A leucine just one step from the start of the target chain lay in an exposed strand, with its side chain and backbone both open to a partner. The target was an S24 family peptidase from Litorimonas, possibly a single domain of it, and the binder was a nanobody, numbered here sequentially along its chain.

Target sequence: MLSAIKVEGDSMSPTLCNGDYIVIIKPRSIRAGLIFVINHPRLGCIVKRLETIGESELWFKGDNPISTSSLKIGPVQQEMLRGRAILAITPKGIKRL

Starting nanobody: EVQLQASGGGFVQPGGSLRLSCAASGYASNLLMTGWFRQAPGKEREFVSAIYADPDGRTYYADSVKGRFTISRDNSKNTVYLQMNSLRAEDTATYYCAPIKLVSRNEPPNYDDYWGQGTQVTVSS

Computed backbone of the complex, before any changes:
Amino acid sequence: MLSAIKVEGDSMSPTLCNGDYIVIIKPRSIRAGLIFVINHPRLGCIVKRLETIGESELWFKGDNPISTSSLKIGPVQQEMLRGRAILAITPKGIKRL
Amino acid sequence: EVQLQASGGGFVQPGGSLRLSCAASGYASNLLMTGWFRQAPGKEREFVSAIYADPDGRTYYADSVKGRFTISRDNSKNTVYLQMNSLRAEDTATYYCAPIKLVSRNEPPNYDDYWGQGTQVTVSS
């Protein structure tokens, strides 16, 4: 059983667009460049790319150049990770993430 | 809860064909798609093909299999098929099928780390 979540907003454009679906798995692998769904205490359920792995925290960004900076997202704890996005389902096809 | 069982694997020569079956039992609300995945030894599991659950059944293929593999569905048998033609050595893998359910942003995801045994496809040298 795999779960898919609908993408809302443009912060991951052009990688993910509003209305795309993403397939998520358990976030066992934590590496820079991977995309995660985050249960953020302030921002809610967001989708961002892991930019930097700190000693006890993770720093994320959106792929859209005009999106929220990693400083505005703030430090993310590993426990806040809801899932790792592995596929995008788009009108043009399925893209590996 | 829906359960999917992959079958139909086997040994085949390069250039050969094989049809895999994914039989469903149980019920799945919010089923978006049924997907085929594969994993060769020492490699990460990769996407192969998927079909929407809706009646018009849009299909998707990984680039490595486009033009060679065809996914289809027989609703009377509650079964999804993967027709694999022009098989190559790099298609050797264990093949898995999985339901993909749409969940809301506030709904906890149901992860399943166990994908079943899958079905082995071996394209011989």

Every structure here, and every gain, loss or tie, was computed rather than measured. At the outset, the binder's CDR3 residues Pro99 to Val103 ran alongside target Leu2 to Ala4, joined by backbone hydrogen bonds. Its CDR1 and framework covered target Leu87, Ile89 and Ile94. Each mutant was compared with the parent, the best design up to that point.

## Mutant 1

P99K+D113W was predicted to bind far worse than the parent. In CDR3, Pro99 had hydrogen-bonded to the backbone of target Leu2, and Asp113 had formed a salt bridge with target Arg28. Tryptophan cannot replace that charge, and lysine lacks proline's rigidity. Either could have mattered, but the mutant gave no reliable pose to inspect.

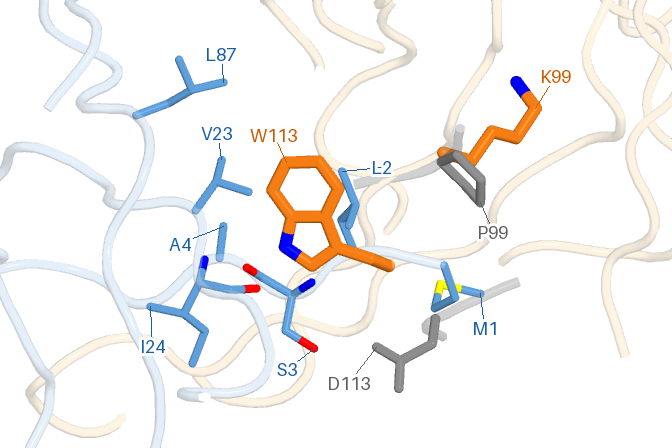
P99K+D113W laid onto the parent's pose near target Met1, Leu2 and Val23, with old side chains gray, new ones orange and target residues blue. Only one of the repeated predictions is pictured each time, with dashes for its possible hydrogen bonds; the discussion ignores those that don't recur across predictions.

## Mutant 2

M33L+K101L outperformed the parent in silico and replaced it. In CDR1, Leu33 kept methionine's contact with target Ile89 but lost Ile94, while binder Tyr52 also reached Ile89. In CDR3, Leu101 preserved the backbone bonds to target Leu2 and Ala4. An uncharged side chain may suit the neighbouring target Met1 better than lysine did.

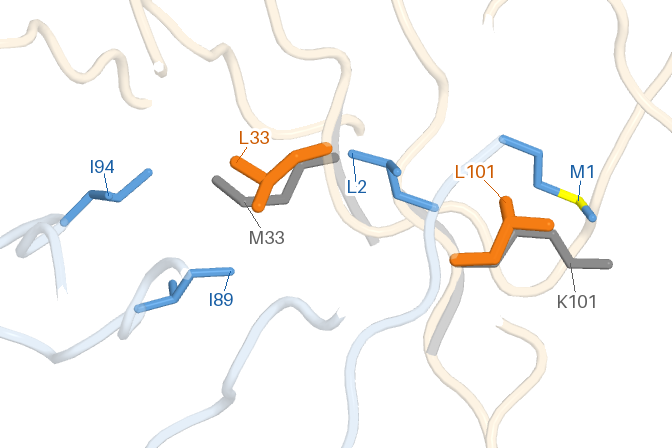
M33L+K101L with target Met1, Leu2, Ile89 and Ile94.

## Mutant 3

I100V+D112L+D113M scored far below the parent, with no dependable placement on the target. Binder Ile100 had rested against target Leu2 and Val23, and valine offers less to fill that space. Binder Asp112 had only grazed the target, whereas replacing Asp113 again removed the partner of target Arg28.

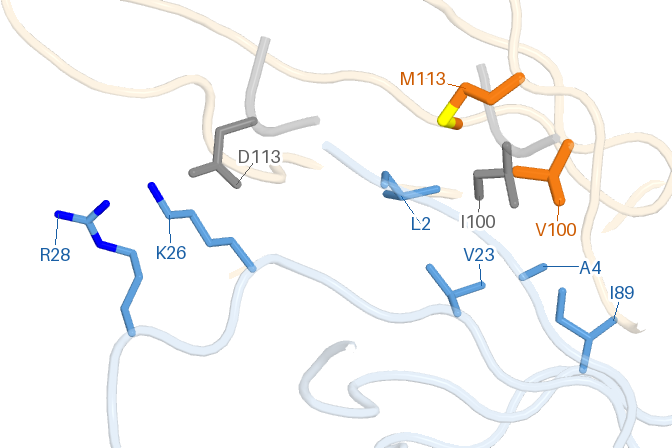
I100V and D113M with target Leu2, Val23, Lys26 and Arg28.

## Mutant 4

E107F+Y111L+Y114S, all in CDR3, ranked better and became the parent. Glu107 had lacked a steady contact in the parent, whereas Phe107 hydrogen-bonded through its backbone to target Arg82. Leu111 exchanged tyrosine's contact with Arg82 for target Ile24, a good match for an aliphatic side chain, and retained target Ile25 and Lys26. Ser114 kept the backbone bond to target Met1. The individual contributions could not be separated.

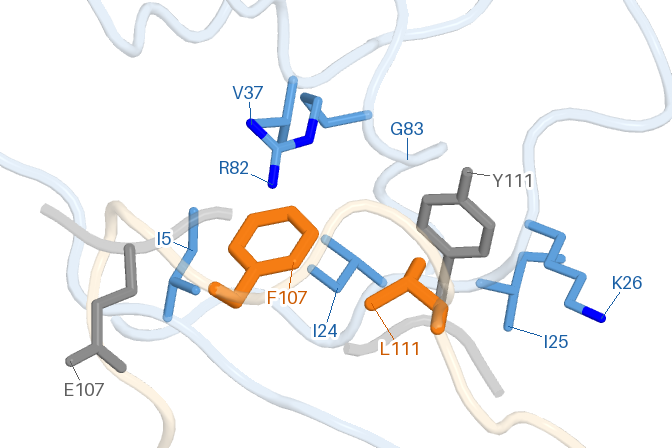
E107F and Y111L with target Ile5, Ile24, Lys26 and Arg82.

## Mutant 5

I100Y+L111I was predicted to destabilize the complex severely. Tyr100 reached beyond target Leu2 and Val23 to Ile89, while Ile111 lost target Lys26. The large ring may have crowded the paired strands, or the branching of Ile111 may have fitted poorly.

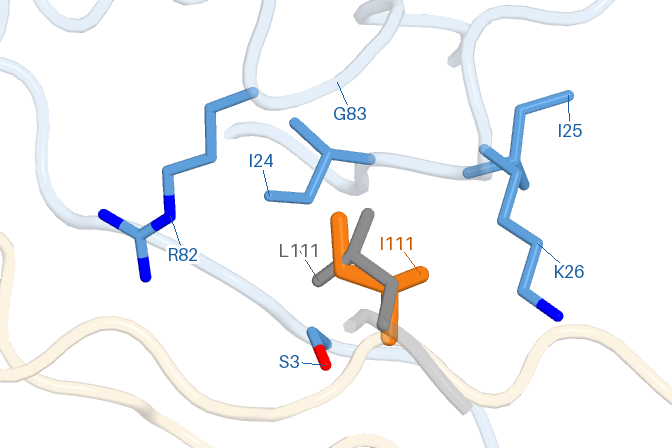
L111I with target Ile24, Ile25 and Lys26.

## Mutant 6

V103I+S104T+R105A scored level with the parent, which was retained. Ile103 added a contact with target Ile5, and Thr104 stayed peripheral. Ala105 still touched target Cys45 but gave up arginine's hydrogen bond to it and the contact with target Glu8. A gain and a loss may have cancelled.

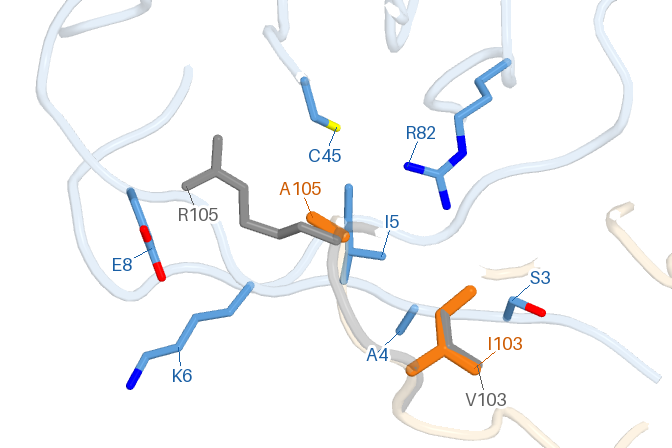
V103I and R105A with target Ile5, Glu8 and Cys45.

## Mutant 7

I100V+D113R underperformed in silico. Val100 no longer reached target Val23. Binder Asp113 had touched target Ile25, hydrogen-bonded to the Lys26 backbone and paired with Arg28; arginine lost all of this and lay against target Met1 instead. Repulsion from that basic patch was a plausible cause, alongside the thinner packing at position 100.

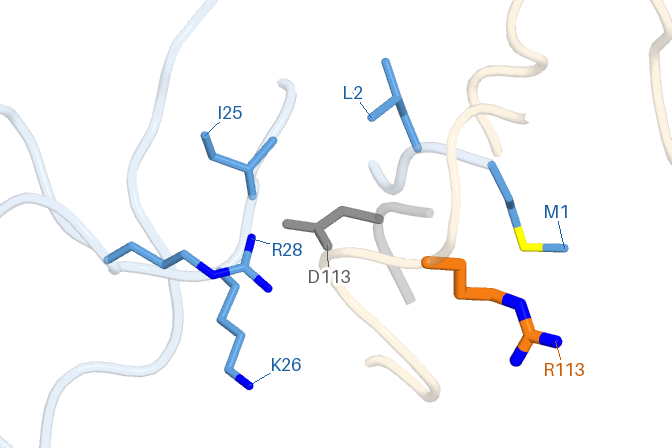
D113R with target Met1, Lys26 and Arg28.

## Mutant 8

R58Y+I100L+S104R ranked far worse, and its position on the target was uncertain. In the parent, Arg58 of CDR2 had only brushed target Pro91, and Ser104 had only brushed target Ile5. Leucine reshaped the side chain facing target Leu2 and Val23, but the contacts could not identify the cause.

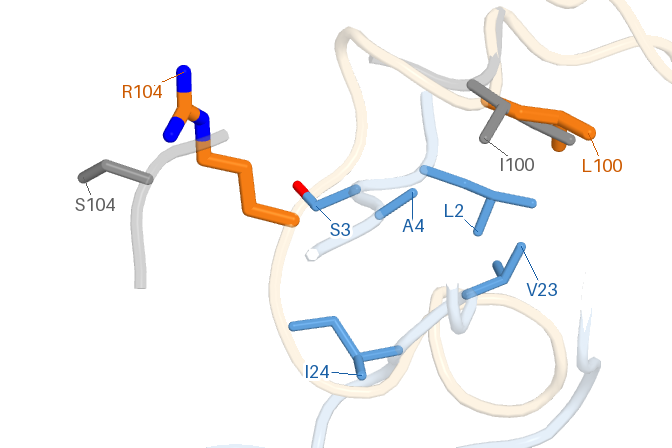
I100L and S104R laid onto the parent's pose near target Leu2, Ala4 and Val23.

## Mutant 9

With I100L+R105K+D113S, predicted binding was much worse. Leu100 added a contact with target Ala4, and Lys105 made a salt bridge with target Glu8, though it lost the hydrogen bond to Cys45. Ser113 abandoned target Lys26 and Arg28. Binder Asp112 picked up Lys26, but apparently could not compensate.

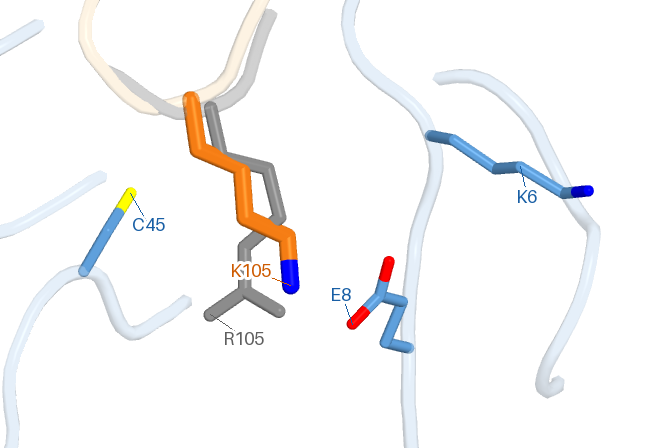
R105K with target Lys6, Glu8 and Cys45.

## Mutant 10

R105H+D112I+S114I scored below the parent. His105 moved its hydrogen bond from the backbone of target Cys45 to that of Lys6, while Ile112 and Ile114 kept their predecessors' contacts with target Met1. Binder Glu44 even gained salt bridges to target Arg31 and Arg84, so the contacts left the decline unexplained.

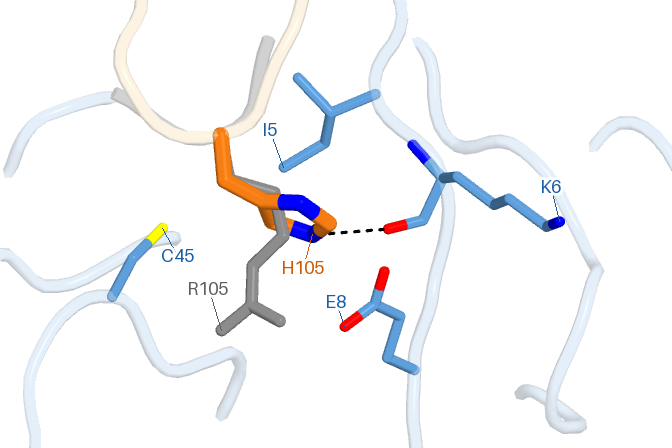
R105H with target Lys6, Glu8 and Cys45.

## Mutant 11

Y52M+D54S+V103I was predicted to stabilize the complex and was carried forward. Neither Met52 nor Ser54 in CDR2 touched the target steadily, though nearby Arg58 gained a hydrogen bond to the backbone of target Pro91. Ile103 again reached target Ile5 while keeping its backbone bond to Ala4, this time with binder Arg105 intact. That extra hydrophobic contact may have helped, as may an indirect effect of CDR2.

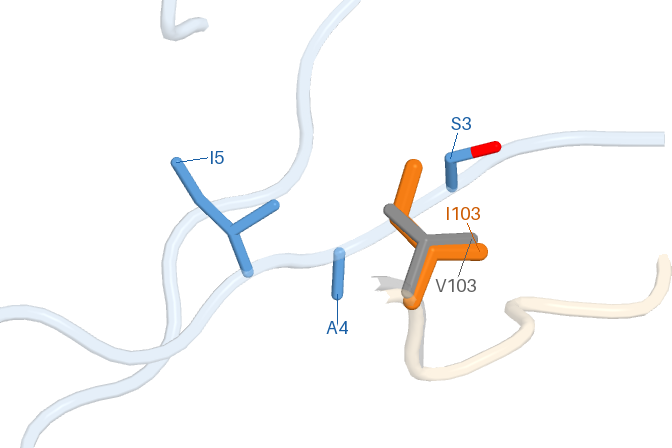
V103I with target Ser3, Ala4 and Ile5.

## Mutant 12

S104T+F107E+D112E ranked worse. In the current parent, Phe107 lay against target Ile5, Ile24, Val37 and Arg82, a largely hydrophobic patch. Glu107 kept only the backbone bond to Arg82. Thr104 remained marginal and Glu112 loosened from target Met1, but losing the ring seemed the likeliest cost.

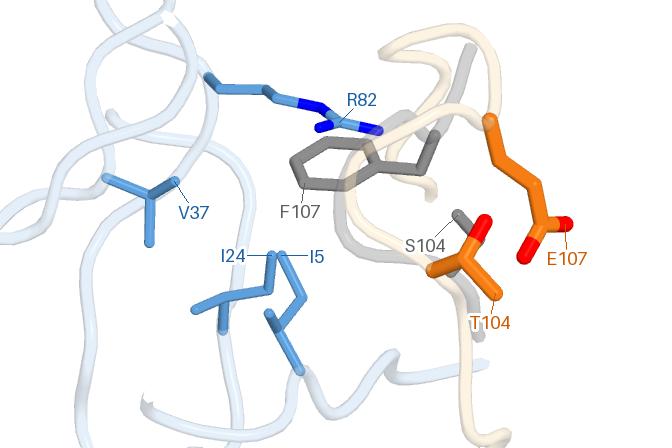
S104T and F107E with target Ile5, Ile24, Val37 and Arg82.

## Mutant 13

The parent also outperformed I100L+F107D in silico. Leu100 retained target Leu2 and Val23 and again added Ala4, so its contacts showed no obvious defect. Asp107, like glutamate, held target Arg82 through its backbone but left the hydrophobic patch, for which a short, charged side chain is a poor match.

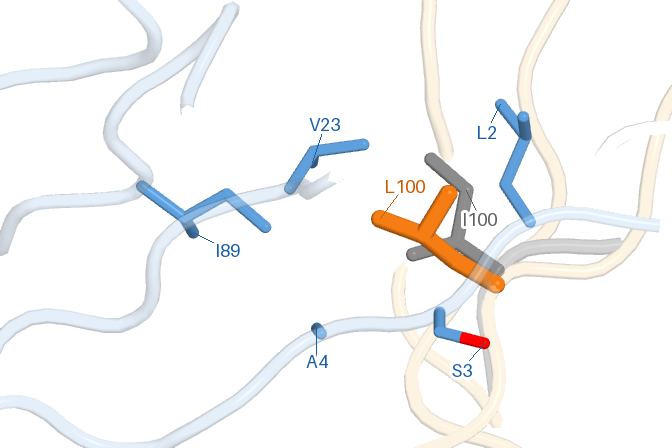
I100L with target Leu2, Ala4 and Val23.

## Mutant 14

F107T+D112Y+S114Y ranked about even with the parent and was not adopted. Thr107 had no lasting target contact. However, Tyr112 lay against target Met1 and Leu2 and hydrogen-bonded to Ser3, while Tyr114 added packing against Met1. These gains at the target's N-terminus may have offset the loss of binder Phe107.

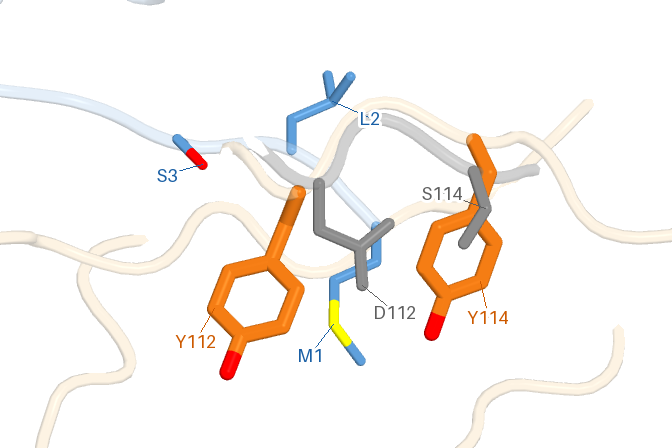
D112Y and S114Y with target Met1, Leu2 and Ser3.

## Mutant 15

A50P+S104R fell far below the parent's score. Pro50 in CDR2 pressed more closely against target Ile94, but framework Phe47 lost that residue, Phe37 lost target Leu87, and Arg58 lost its bond to target Pro91. Proline may have distorted the strand supporting this face. Arg104, which only skimmed the like-charged target Arg82, could also have contributed.

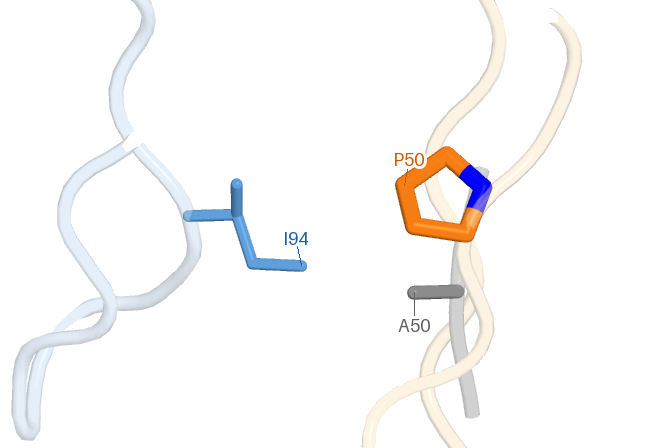
A50P with target Ile94.

## Mutant 16

I100L+L101D+I103P was predicted to bind far worse and yielded no trustworthy pose. All these changes fell in the CDR3 strand paired with target Leu2 to Ala4. Proline lacks the amide hydrogen used in such pairing, and Asp101 put a charge where leucine had met target Met1. Disruption of the strand was a reasonable inference.

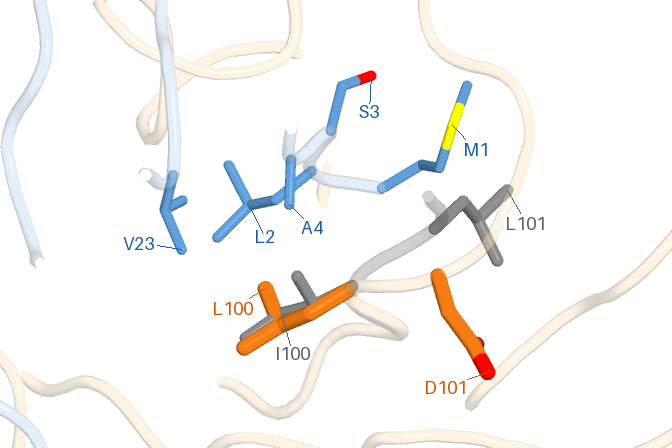
I100L and L101D laid onto the parent's pose near target Met1, Leu2 and Ala4.

## Mutant 17

L101K+I103V+F107S underperformed the parent in silico. The backbone bonds to target Leu2 and Ala4 survived, and Lys101 still touched target Met1. Val103, however, lost target Ile5, and Ser107 left the patch around target Ile24 and Val37. Reduced hydrophobic contact probably accounted for the drop.

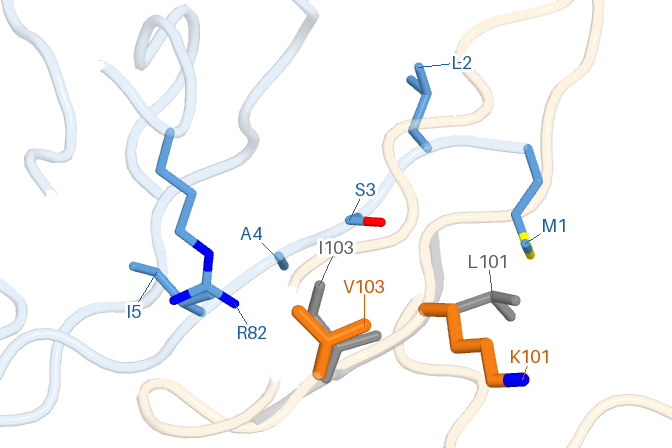
L101K and I103V with target Met1, Ala4 and Ile5.

## What the predictions favored

The best design overall was mutant 11, carrying M33L+Y52M+D54S+K101L+V103I+E107F+Y111L+Y114S. It ranked far better than the start, and its interface was predicted with confidence.

Final nanobody: EVQLQASGGGFVQPGGSLRLSCAASGYASNLLLTGWFRQAPGKEREFVSAIMASPDGRTYYADSVKGRFTISRDNSKNTVYLQMNSLRAEDTATYYCAPILLISRNFPPNLDDSWGQGTQVTVSS

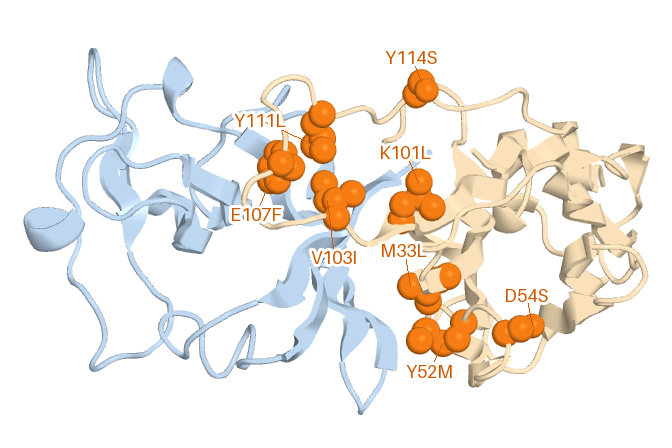
The whole final complex, with the target pale blue, the binder pale orange and side chains that differ from the start as orange spheres.

No change was tested alone, so these preferences were inferred from combinations. The predictions favored a CDR3 strand paired with the backbone of target Leu2 and Ala4, carrying Pro99 and the hydrophobic Ile100, Leu101 and Ile103. Every mutant that replaced Ile100 ranked worse, whether with valine, leucine or tyrosine.

Around that strand, they favored binder Phe107 on target Ile5, Ile24 and Val37, and Leu111 against target Ile24 to Lys26. Binder Leu33, Phe37, Phe47 and Tyr60 supplied a hydrophobic cover for target Leu87, Ile89 and Ile94. Among charged positions, the clearest preference was for binder Asp113 facing target Lys26 and Arg28, since every replacement accompanied a decline. Binder Arg105 suited target Glu8 and Cys45, although one mutant lost it without a net penalty.

The changes to avoid, by these predictions, were proline at binder position 50 or 103, arginine at 104, a charge at 101, loss of the acid at 113, and a small or acidic residue at 107 without compensating contacts elsewhere.